A binder for this site on YfkN, the trifunctional nucleotide phosphoesterase of Photobacterium damselae, has to solve a problem of mixed chemistry. Aromatic and small nonpolar side chains on a helix and a strand lie beside loops rich in acids, amides and lysines. Burying the nonpolar surface is favorable, but any polar group covered along the way loses its water and needs a new partner.

The target sequence, possibly a single domain of the protein, is: MGLDGMALGNHEFDLSNKKLNQFINSVNFPILAANVDVSQDLDLKDQKNLHPFRVFAFDGNKKTVVTDLNHLPKDKNLVAVFGLALDDMPNIAPHTGKVKFDNMVKSAQATVDYLQSKGVDNIIALTHIGNSVDLNLASKVNGIDLIVGGH

The starting binder, a nanobody of 124 residues, is: QVQLVESGGGLVQAGGSLRLSCAASERISDFKTMGWFRQAPGKEREFVAAIRWNGDSTDYADSVKGRFTISRDNNKNTISLQMNSLKPEDTAVYYCAASTFPVRFEDEEYFPHWGQGTQVTVSS

This is the structural model for those sequences.
């Protein structure tokens, strides 16, 4: 048992947004992307398993999703996980369609600031980005406790 | 700090109309999504309508589609909710909300900024 979630990498856009939508519907974990706007893409605009972040509460090995950030569980360890896609994705992936990718640093900082304002201090960023981009993100964003990258 | 201030609430007869307005202390173009939520007495807060900066896209709860229209005015730095054909079940406190996240839907946890609410009462 661990933190469940997946960020969007360039390979998620290898086929079509219709296929990506089918994939997101098929998994039992959230797809996390704080900087990805699917609202103009006909295949993805109604996707309900795409979220900017998720907050998890741990009681030993038991994990639950926290959706009421105004009434955080007091006796559990809270961890927020948010995702980021590369904001240059349309230039490196073949099939982004009408999906828009916002600035990674600005989006990450806004996400961290919000989570901290709610009292969630253990914050993990998920990326599918190379080490040099992860290091740049770490240097420019205050409040990320861990960056989990894929390459 | 972002401040959102609602106005335009009040008492109206069923079948009537109201227009709510929400003024923002920041430029509304800095938000990806703005919208309206409402909370009736004894019920949980629920999504009403949202407008996205990108593409002028709008979303509505099924219960208000065709009756309510969300709009924005960048010059006045406001969003508005035109509410027509009001029903007693539309009685609620209406909240303006804003998000820097490009969310489409009604999950309140993704809206960092909220107004104080304005009361709408629809009498029979």
């Amino acid at each position: 048992m661990g933190l469940d979630g997946m960020a969007l990498g360039n390979h998620e856009f290898d086929l079509s947004n219709k296929k990506l939508n089918q994939f997101i519907n098929s998994v039992n974990f959230p797809i996390l992307a704080a900087n990805v706007d699917v609202s103009q893409d006909l295949d993805l605009k109604d996707q309900k398993n795409l979220h900017p972040f998720r907050v998890f509460a741990f009681d030993g090995n038991k994990k639950t999703v926290v959706t009421d950030l105004n009434h955080l569980p007091k006796d559990k360890n809270l961890v927020a996980v948010f995702g980021l896609a590369l904001d240059d994705m349309p230039n490196i992936a073949p099939h982004t369609g009408k999906v828009k990718f916002d600035n990674m640093v600005k989006s990450a900082q806004a996400t961290v600031d919000y989570l901290q304002s709610k009292g969630v201090d253990n914050i993990i960023a998920l990326t599918h980005i190379g080490n040099s981009v992860d290091l740049n993100l770490a240097s420019k964003v205050n409040g990320i406790d861990l960056i989990v990258g894929g390459h | 700090q972002v401040q959102l201030v609602e106005s335009g609430g009040g008492l109206v007869q069923a079948g009537g109309s109201l227009r709510l307005s929400c003024a923002a202390s920041e430029r509304i173009s800095d938000f990806k999504t703005m919208g309206w939520f409402r909370q009736a007495p004894g019920k949980e807060r629920e999504f009403v309508a949202a407008i996205r900066w990108n593409g002028d896209s709008t979303d509505y709860a099924d219960s208000v589609k065709g009756r309510f229209t969300i709009s924005r005015d960048n010059n006045k730095n406001t969003i508005s909710l035109q509410m027509n054909s009001l029903k007693p079940e539309d009685t609620a406190v209406y909240y303006c909300a804003a998000s820097t996240f490009p969310v489409r839907f009604e999950d309140e946890e993704y809206f960092p900024h909220w107004g104080q609410g304005t009361q709408v009462t629809v009498s029979s």

Numbering runs sequentially along each chain and follows no antibody scheme. All structures and outcomes here are computed, and none has been checked by experiment.

At the start, the binder's CDR3 covers the nonpolar part of the site. Its F101, V103, Y110 and P112 lie against a surface that includes target P52, F53 and Y114, its P102 rests on target V36 and D37, and its E109 pairs with target R54. From CDR1, K32 forms a salt bridge with target D102, while R52 and N54 of CDR2 reach target S39 and Q40. Each round makes substitutions in the incumbent, the best binder so far, and they carry forward only if the variant improves on it.

Round 1 makes Y110→D, and the binder is predicted to bind the target far less tightly. The tyrosine lies against target H51, P52 and F53, with hydrogen bonds to H51, R54 and the backbone of F53. With aspartate, no reliable bound arrangement emerges. An acid might seem a good partner for target R54, but it is probably too short and too polar to replace the ring.

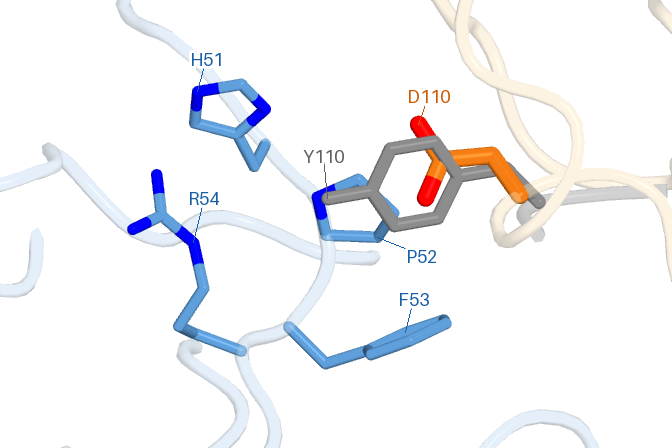
Y110→D beside target H51, P52, F53 and R54, with the old side chain gray, the new one orange and target residues blue, as in all the close-ups. In every panel, a dashed line is a polar contact in that particular model; the text counts only contacts that most of the models share.

Round 2 brings F101→L and F111→I, and this variant is expected to bind more strongly than the incumbent. Binder F101 lies across target P52, F53, T111 and Y114, whereas leucine settles on S107, A110 and T111 of the target helix. A smaller, branched side chain may fit those short residues more closely. Binder position 111 only grazes target Y114 with either side chain. The credit cannot be divided here, and both substitutions enter the new incumbent.

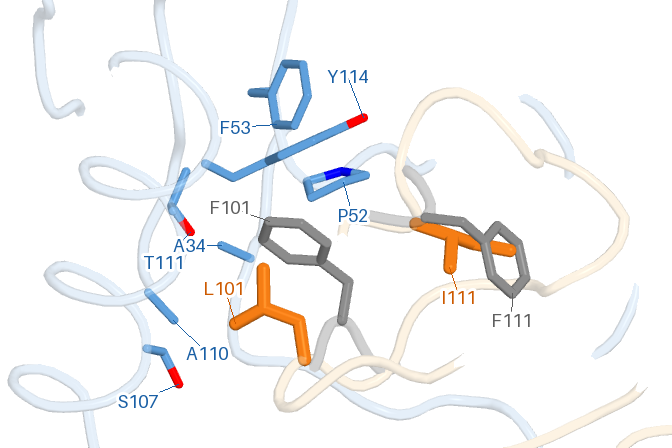
F101→L and F111→I, with target P52, F53, S107, A110, T111 and Y114.

Round 3 tries E109→L with P112→H, and modelled binding drops. In the incumbent, binder E109 holds target Y114 through a backbone hydrogen bond. Leucine keeps that bond and adds contact with target F53 and L69, and histidine sits on Y114 as proline did. Binder L101, meanwhile, trades target T111 for P52. The added nonpolar contact is evidently not enough, and the contacts do not show which substitution is responsible.

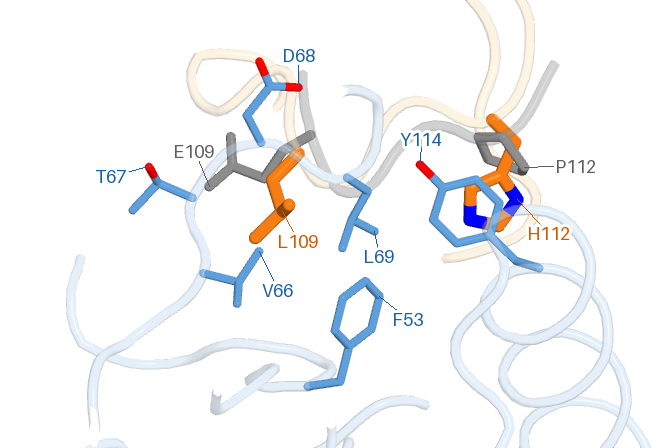
E109→L and P112→H, with target F53, T67, L69 and Y114.

With I111→F and P112→Q in round 4, the binder is predicted to hold the target much less tightly. Locally little changes, as phenylalanine skims target Y114 and glutamine rests on it. Farther away, binder L101 loses target S107 and T111, binder R52 loses S39, and binder R104 presses against the like charge of target K48. The disturbance seems to spread through the interface.

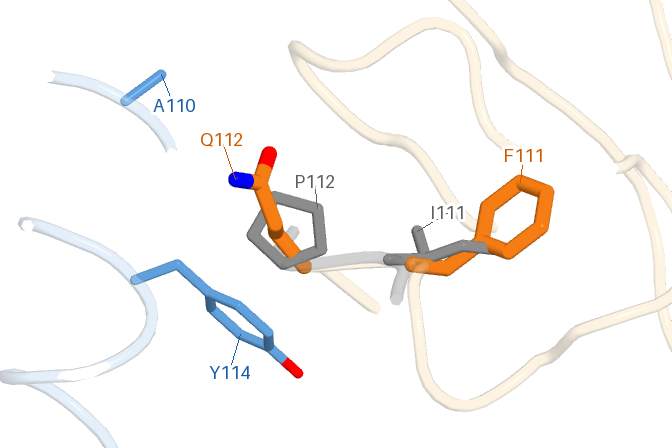
I111→F and P112→Q, with target A110 and Y114.

Round 5 makes P112→Q alone, and the variant is expected to be a weaker binder than the incumbent. Glutamine still touches target Y114, but binder E109 loses its backbone hydrogen bond to that residue, and binder L101 moves from target T111 to P52. Proline restricts the backbone and may keep this end of CDR3 in register. The loss is smaller than in round 4, which suggests that isoleucine suits binder position 111 better than phenylalanine, at least beside Q112.

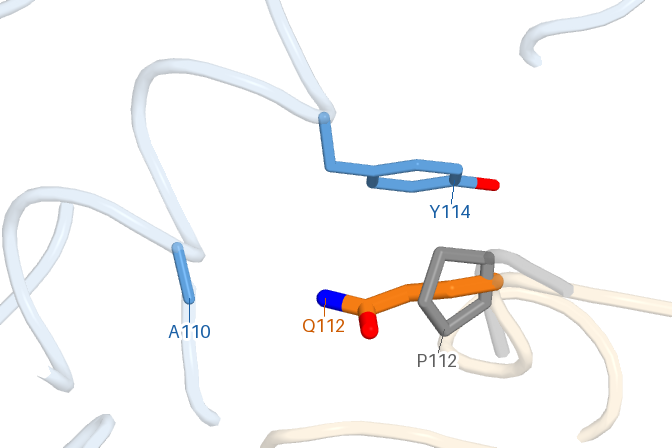
P112→Q, with target A110 and Y114.

Round 6 tries P102→L with Y110→P, and binding falls steeply in the model. Binder P102 normally rests on target N35, V36 and D37, while Y110 covers target H51 through F53. The variant finds no dependable placement. Proline at 110 offers neither an aromatic face nor a hydroxyl, and leucine at 102 loosens the backbone, so either could contribute.

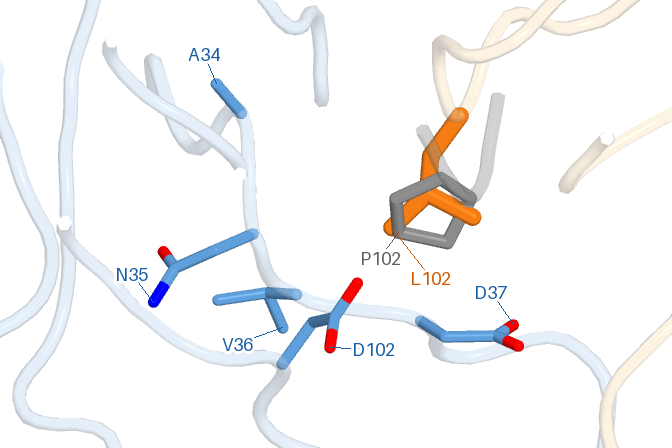
P102→L, with target A34, N35, V36, D37 and D102.

With T100→I and V103→F in round 7, predicted binding is far weaker. Isoleucine turns a glancing contact with target A110 into a full one, and phenylalanine extends from the valine's partner, target P52, onto L50 and H51. Binder S57 also gains a hydrogen bond to target Q40. Yet binder L101 leaves target S107, and binder R104 approaches the positive K48 of the target. The added bulk may push the loop out of position, though neither substitution is tested alone.

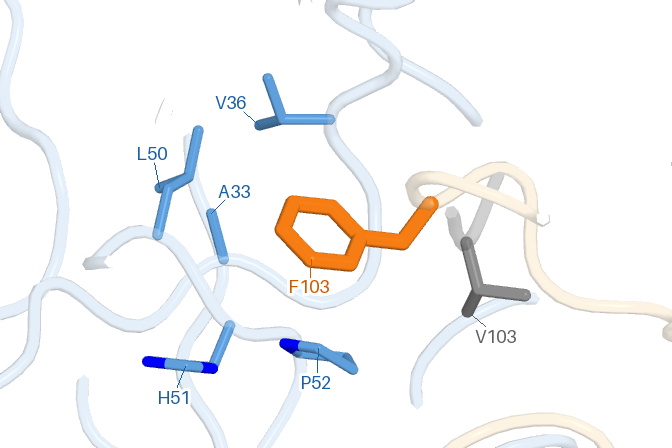
V103→F, with target V36, L50, H51 and P52.

Round 8 pairs Y110→L with I111→P, and the variant is expected to be much the weaker binder. It has no well-defined complex to inspect. Leucine is nonpolar but cannot make the tyrosine's hydrogen bonds to target H51 and R54. Binder I111 has little target contact to lose, but proline there could distort the neighboring backbone, so the effects cannot be separated.

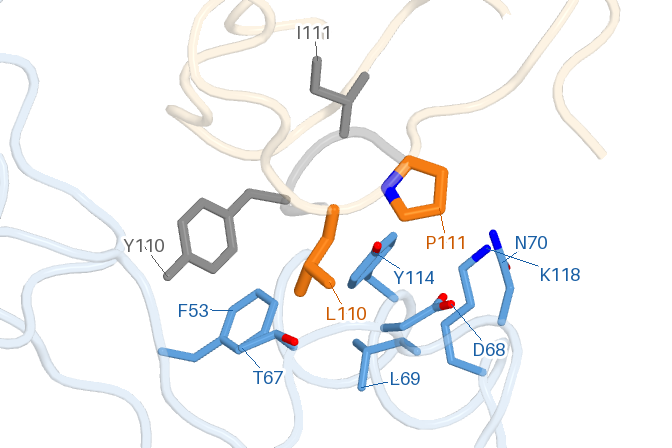
Y110→L and I111→P, with target F53, T67, L69 and Y114.

Round 9 tries Y110→D on the current incumbent, and modelled binding drops sharply. As in round 1, removing the ring from target H51, P52 and F53, along with its hydrogen bond to R54, leaves no credible docking. The binder's L101 and I111 do not appear to lessen its dependence on this tyrosine.

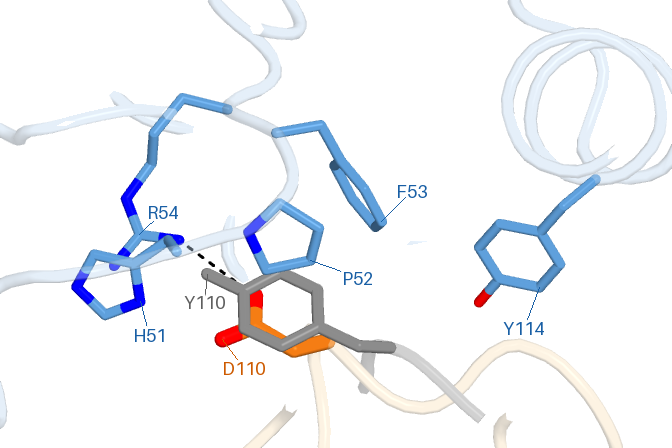
Y110→D, with target H51, P52, F53, R54 and Y114.

With E109→P and P112→G in round 10, the binder is predicted to bind less tightly. Proline makes no lasting target contact, and the backbone hydrogen bond to target Y114 passes from position 109 to the new glycine. The binder shifts on the target. Its L101 leaves target S107 for P52 and F53, its Y110 loses the hydrogen bond to H51, and its K32 no longer packs against D102. Moving the rigid residue along the loop plausibly changes the loop's shape.

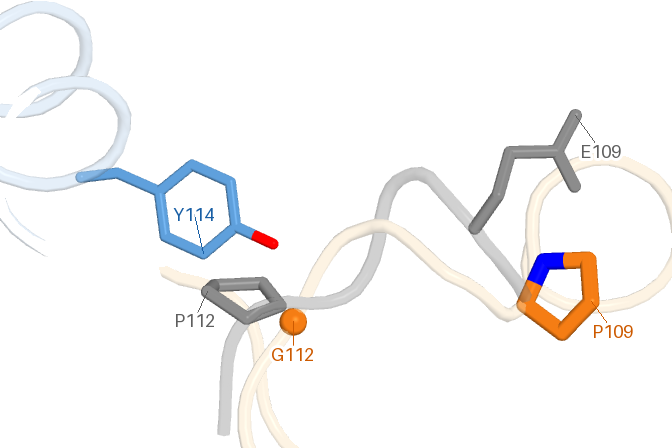
E109→P and P112→G near target Y114, with the old binder laid onto the new pose.

Round 11 combines L101→M and P102→R, a variant expected to be far weaker than the incumbent. The original residues bridge the target's helix at S107, A110 and T111 and its loop at N35 to D37. The replacements yield no trustworthy complex. Arginine could in principle pair with target D37, but two long, flexible side chains may fit poorly where compact ones sat.

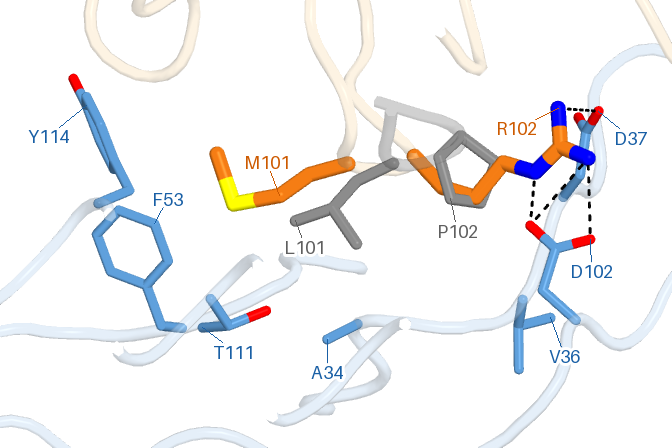
L101→M and P102→R, with target A34, V36, D37, D102 and T111.

Round 12 tries P102→L alone, and computed binding falls a long way. Leucine keeps the proline's contacts with target N35, V36 and D37 and even reaches target D102. The cost appears elsewhere: binder L101 leaves target S107 and touches Y114, binder E109 loses its hydrogen bond to Y114, and binder Y110 loses its bond to H51. Proline probably sets the shape of CDR3, a role that additional contact does not replace.

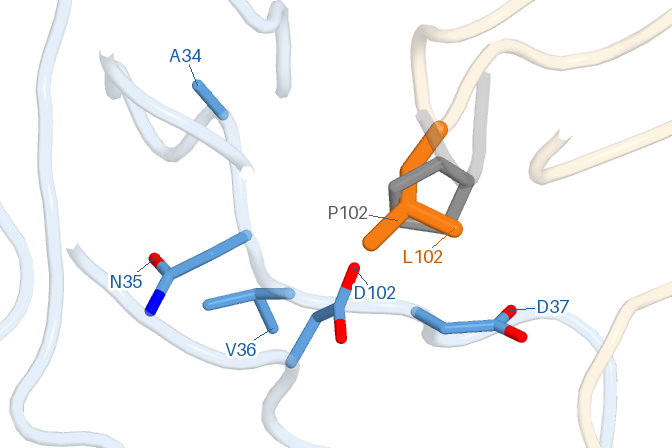
P102→L, with target N35, V36, D37 and D102.

With G55→S in round 13, the binder is predicted to bind about as tightly as before. This CDR2 glycine has no persistent contact with the target, and serine adds one with target Q40. A small polar contact at the rim may be worth little, and the incumbent keeps glycine.

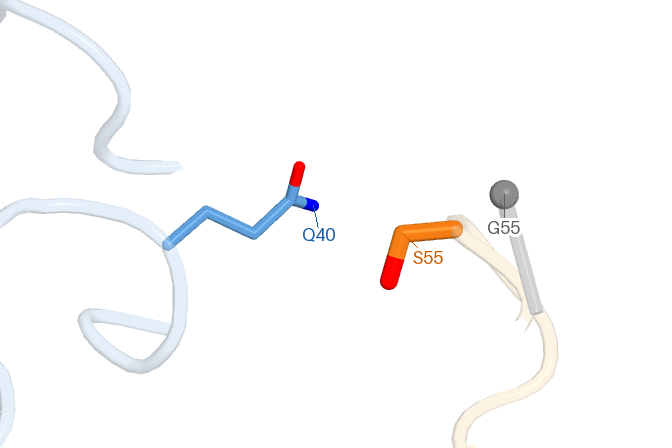
G55→S, with target Q40.

Round 14 pairs K32→R with R104→Q, and the variant is expected to be a far weaker binder. Binder K32 lies against target D102 in a salt bridge, while binder R104 only brushes target Q47 and K48. Keeping the first charge and removing the second looks harmless, yet no convincing complex forms. The broader arginine head may not fit the lysine's place, but the contacts do not settle the cause.

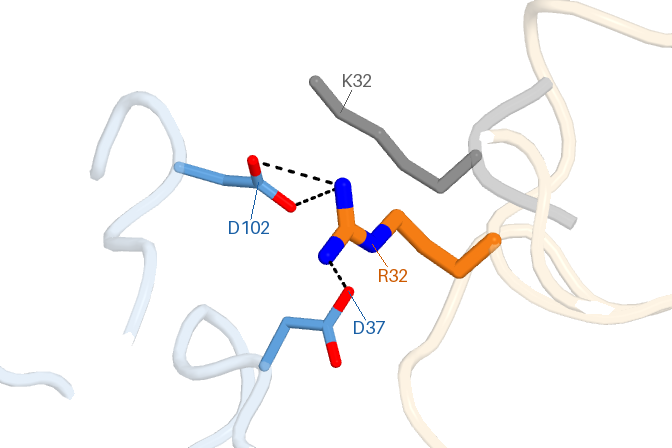
K32→R, with target D37 and D102.

Round 15 tries S57→V with V103→I, and modelled binding rises. Binder S57 hardly reaches target Q40, whereas valine sits against target S39. Isoleucine keeps the valine's contact with target P52, and binder L101 exchanges target T111 for A34. Modest additions of branched, nonpolar bulk may fill space without displacing the loops. Neither substitution is isolated, and both pass into the new incumbent.

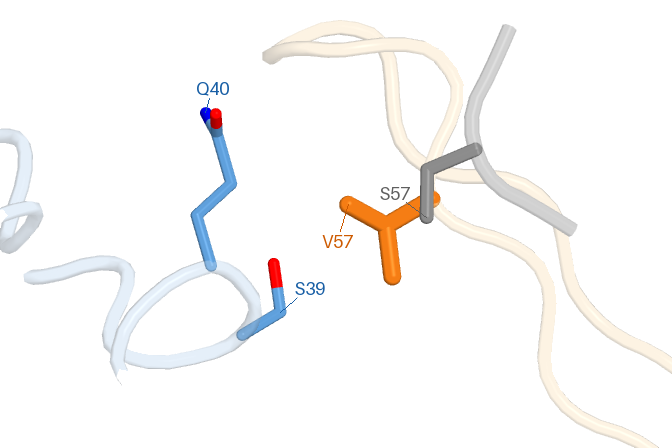
S57→V, with target S39 and Q40.

With W53→L and P112→Q in round 16, the binder is predicted to bind less tightly. Binder position 53 stays clear of the target with either residue, and glutamine again rests on target Y114. Binder R52 gives up a salt bridge with target D37 for one with D46, which also brings it near the positive K45, and binder L101 loses target A34. Since P112→Q is unfavorable alone, the effect of W53→L remains uncertain.

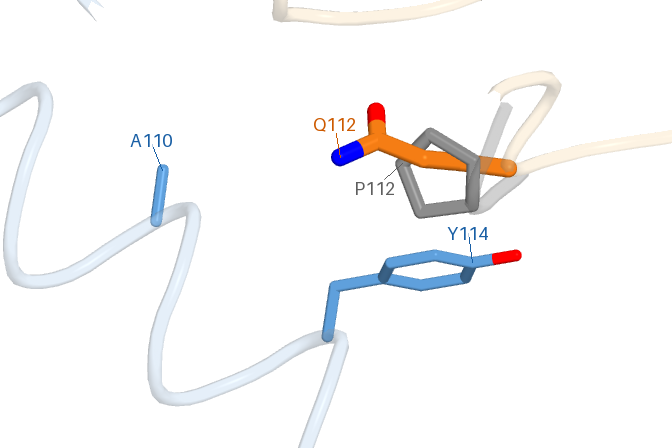
P112→Q, with target A110 and Y114.

Round 17 combines K32→L and V57→F, and the variant is expected to be much weaker than the incumbent. The model cannot place it with any certainty. Leucine cannot form the lysine's salt bridge with target D102, and phenylalanine may be too large for the valine's place on target S39. Both variants that replace binder K32 fare badly, though each carries a second substitution.

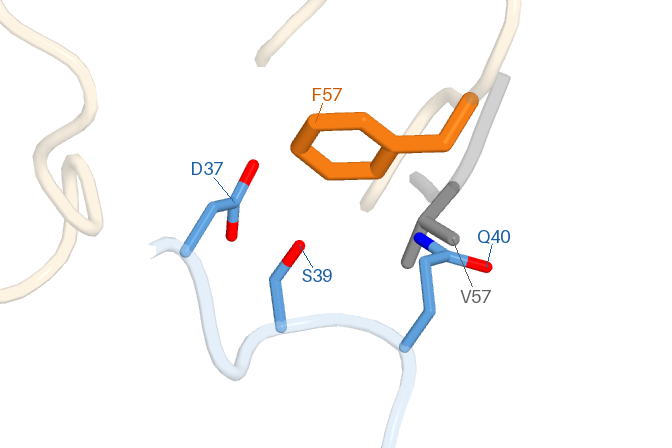
V57→F, with target D37, S39 and Q40.

Round 18 tries T100→R, and binding rises in the model. Threonine scarcely meets target A110, while arginine packs against it. Binder N54 gains a hydrogen bond to target D102, and binder P102 loses contact with target V36. No new salt bridge appears, so the benefit may come from the arginine's long aliphatic stem and a small resettling of the interface. This variant becomes the incumbent.

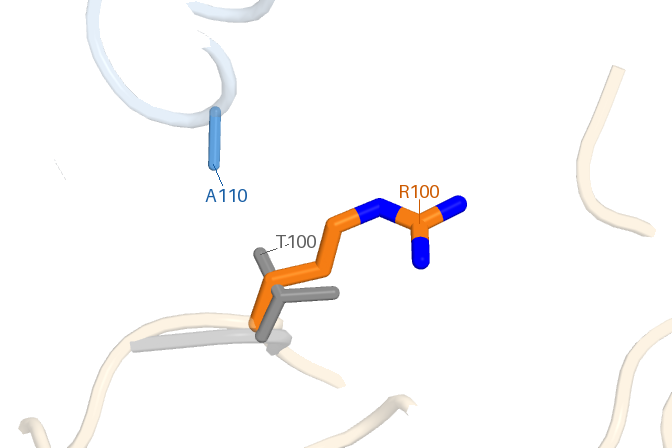
T100→R, with target A110.

The best design carries S57→V, T100→R, F101→L, V103→I and F111→I. Its interface is modelled with confidence, and its predicted binding is far stronger than that of the starting nanobody.

Its sequence is: QVQLVESGGGLVQAGGSLRLSCAASERISDFKTMGWFRQAPGKEREFVAAIRWNGDVTDYADSVKGRFTISRDNNKNTISLQMNSLKPEDTAVYYCAASRLPIRFEDEEYIPHWGQGTQVTVSS

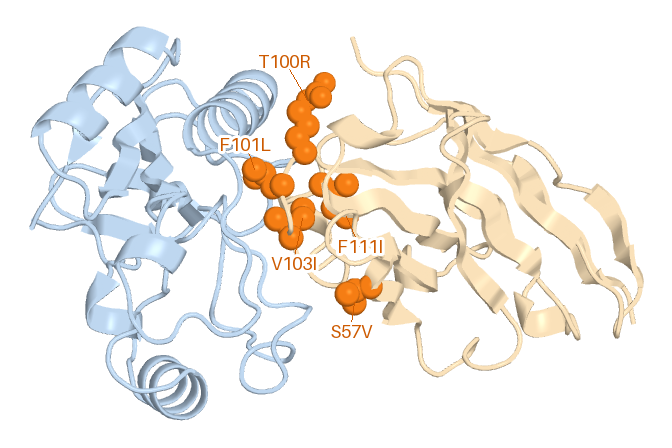
The whole final complex, with the target pale blue, the binder pale orange and the side chains that differ from the start as orange spheres.

For this target, the predictions favor a tyrosine at binder position 110, with its ring on target H51, P52 and F53 and hydrogen bonds to H51 and R54. They favor prolines at binder positions 102 and 112, against the target's N35 and D37 and its Y114 respectively, probably because they hold CDR3 in shape. Medium, branched side chains appear to suit binder positions 101, 103 and 57, facing target A34 and S107, P52, and S39 and Q40 in turn, with isoleucine at 111 and arginine at 100 reaching target A110. The target's acidic loops are met by positive and polar groups: binder K32 pairs with D102, R52 pairs with D37, and N54 hydrogen bonds to both.

The predictions disfavor replacing that tyrosine or either proline. On the less direct evidence of paired substitutions, they also argue against replacing binder K32, putting large rings at 57 or 103, or pushing binder R104 toward target K48. Added contact seems to help only when the rest of the interface stays seated.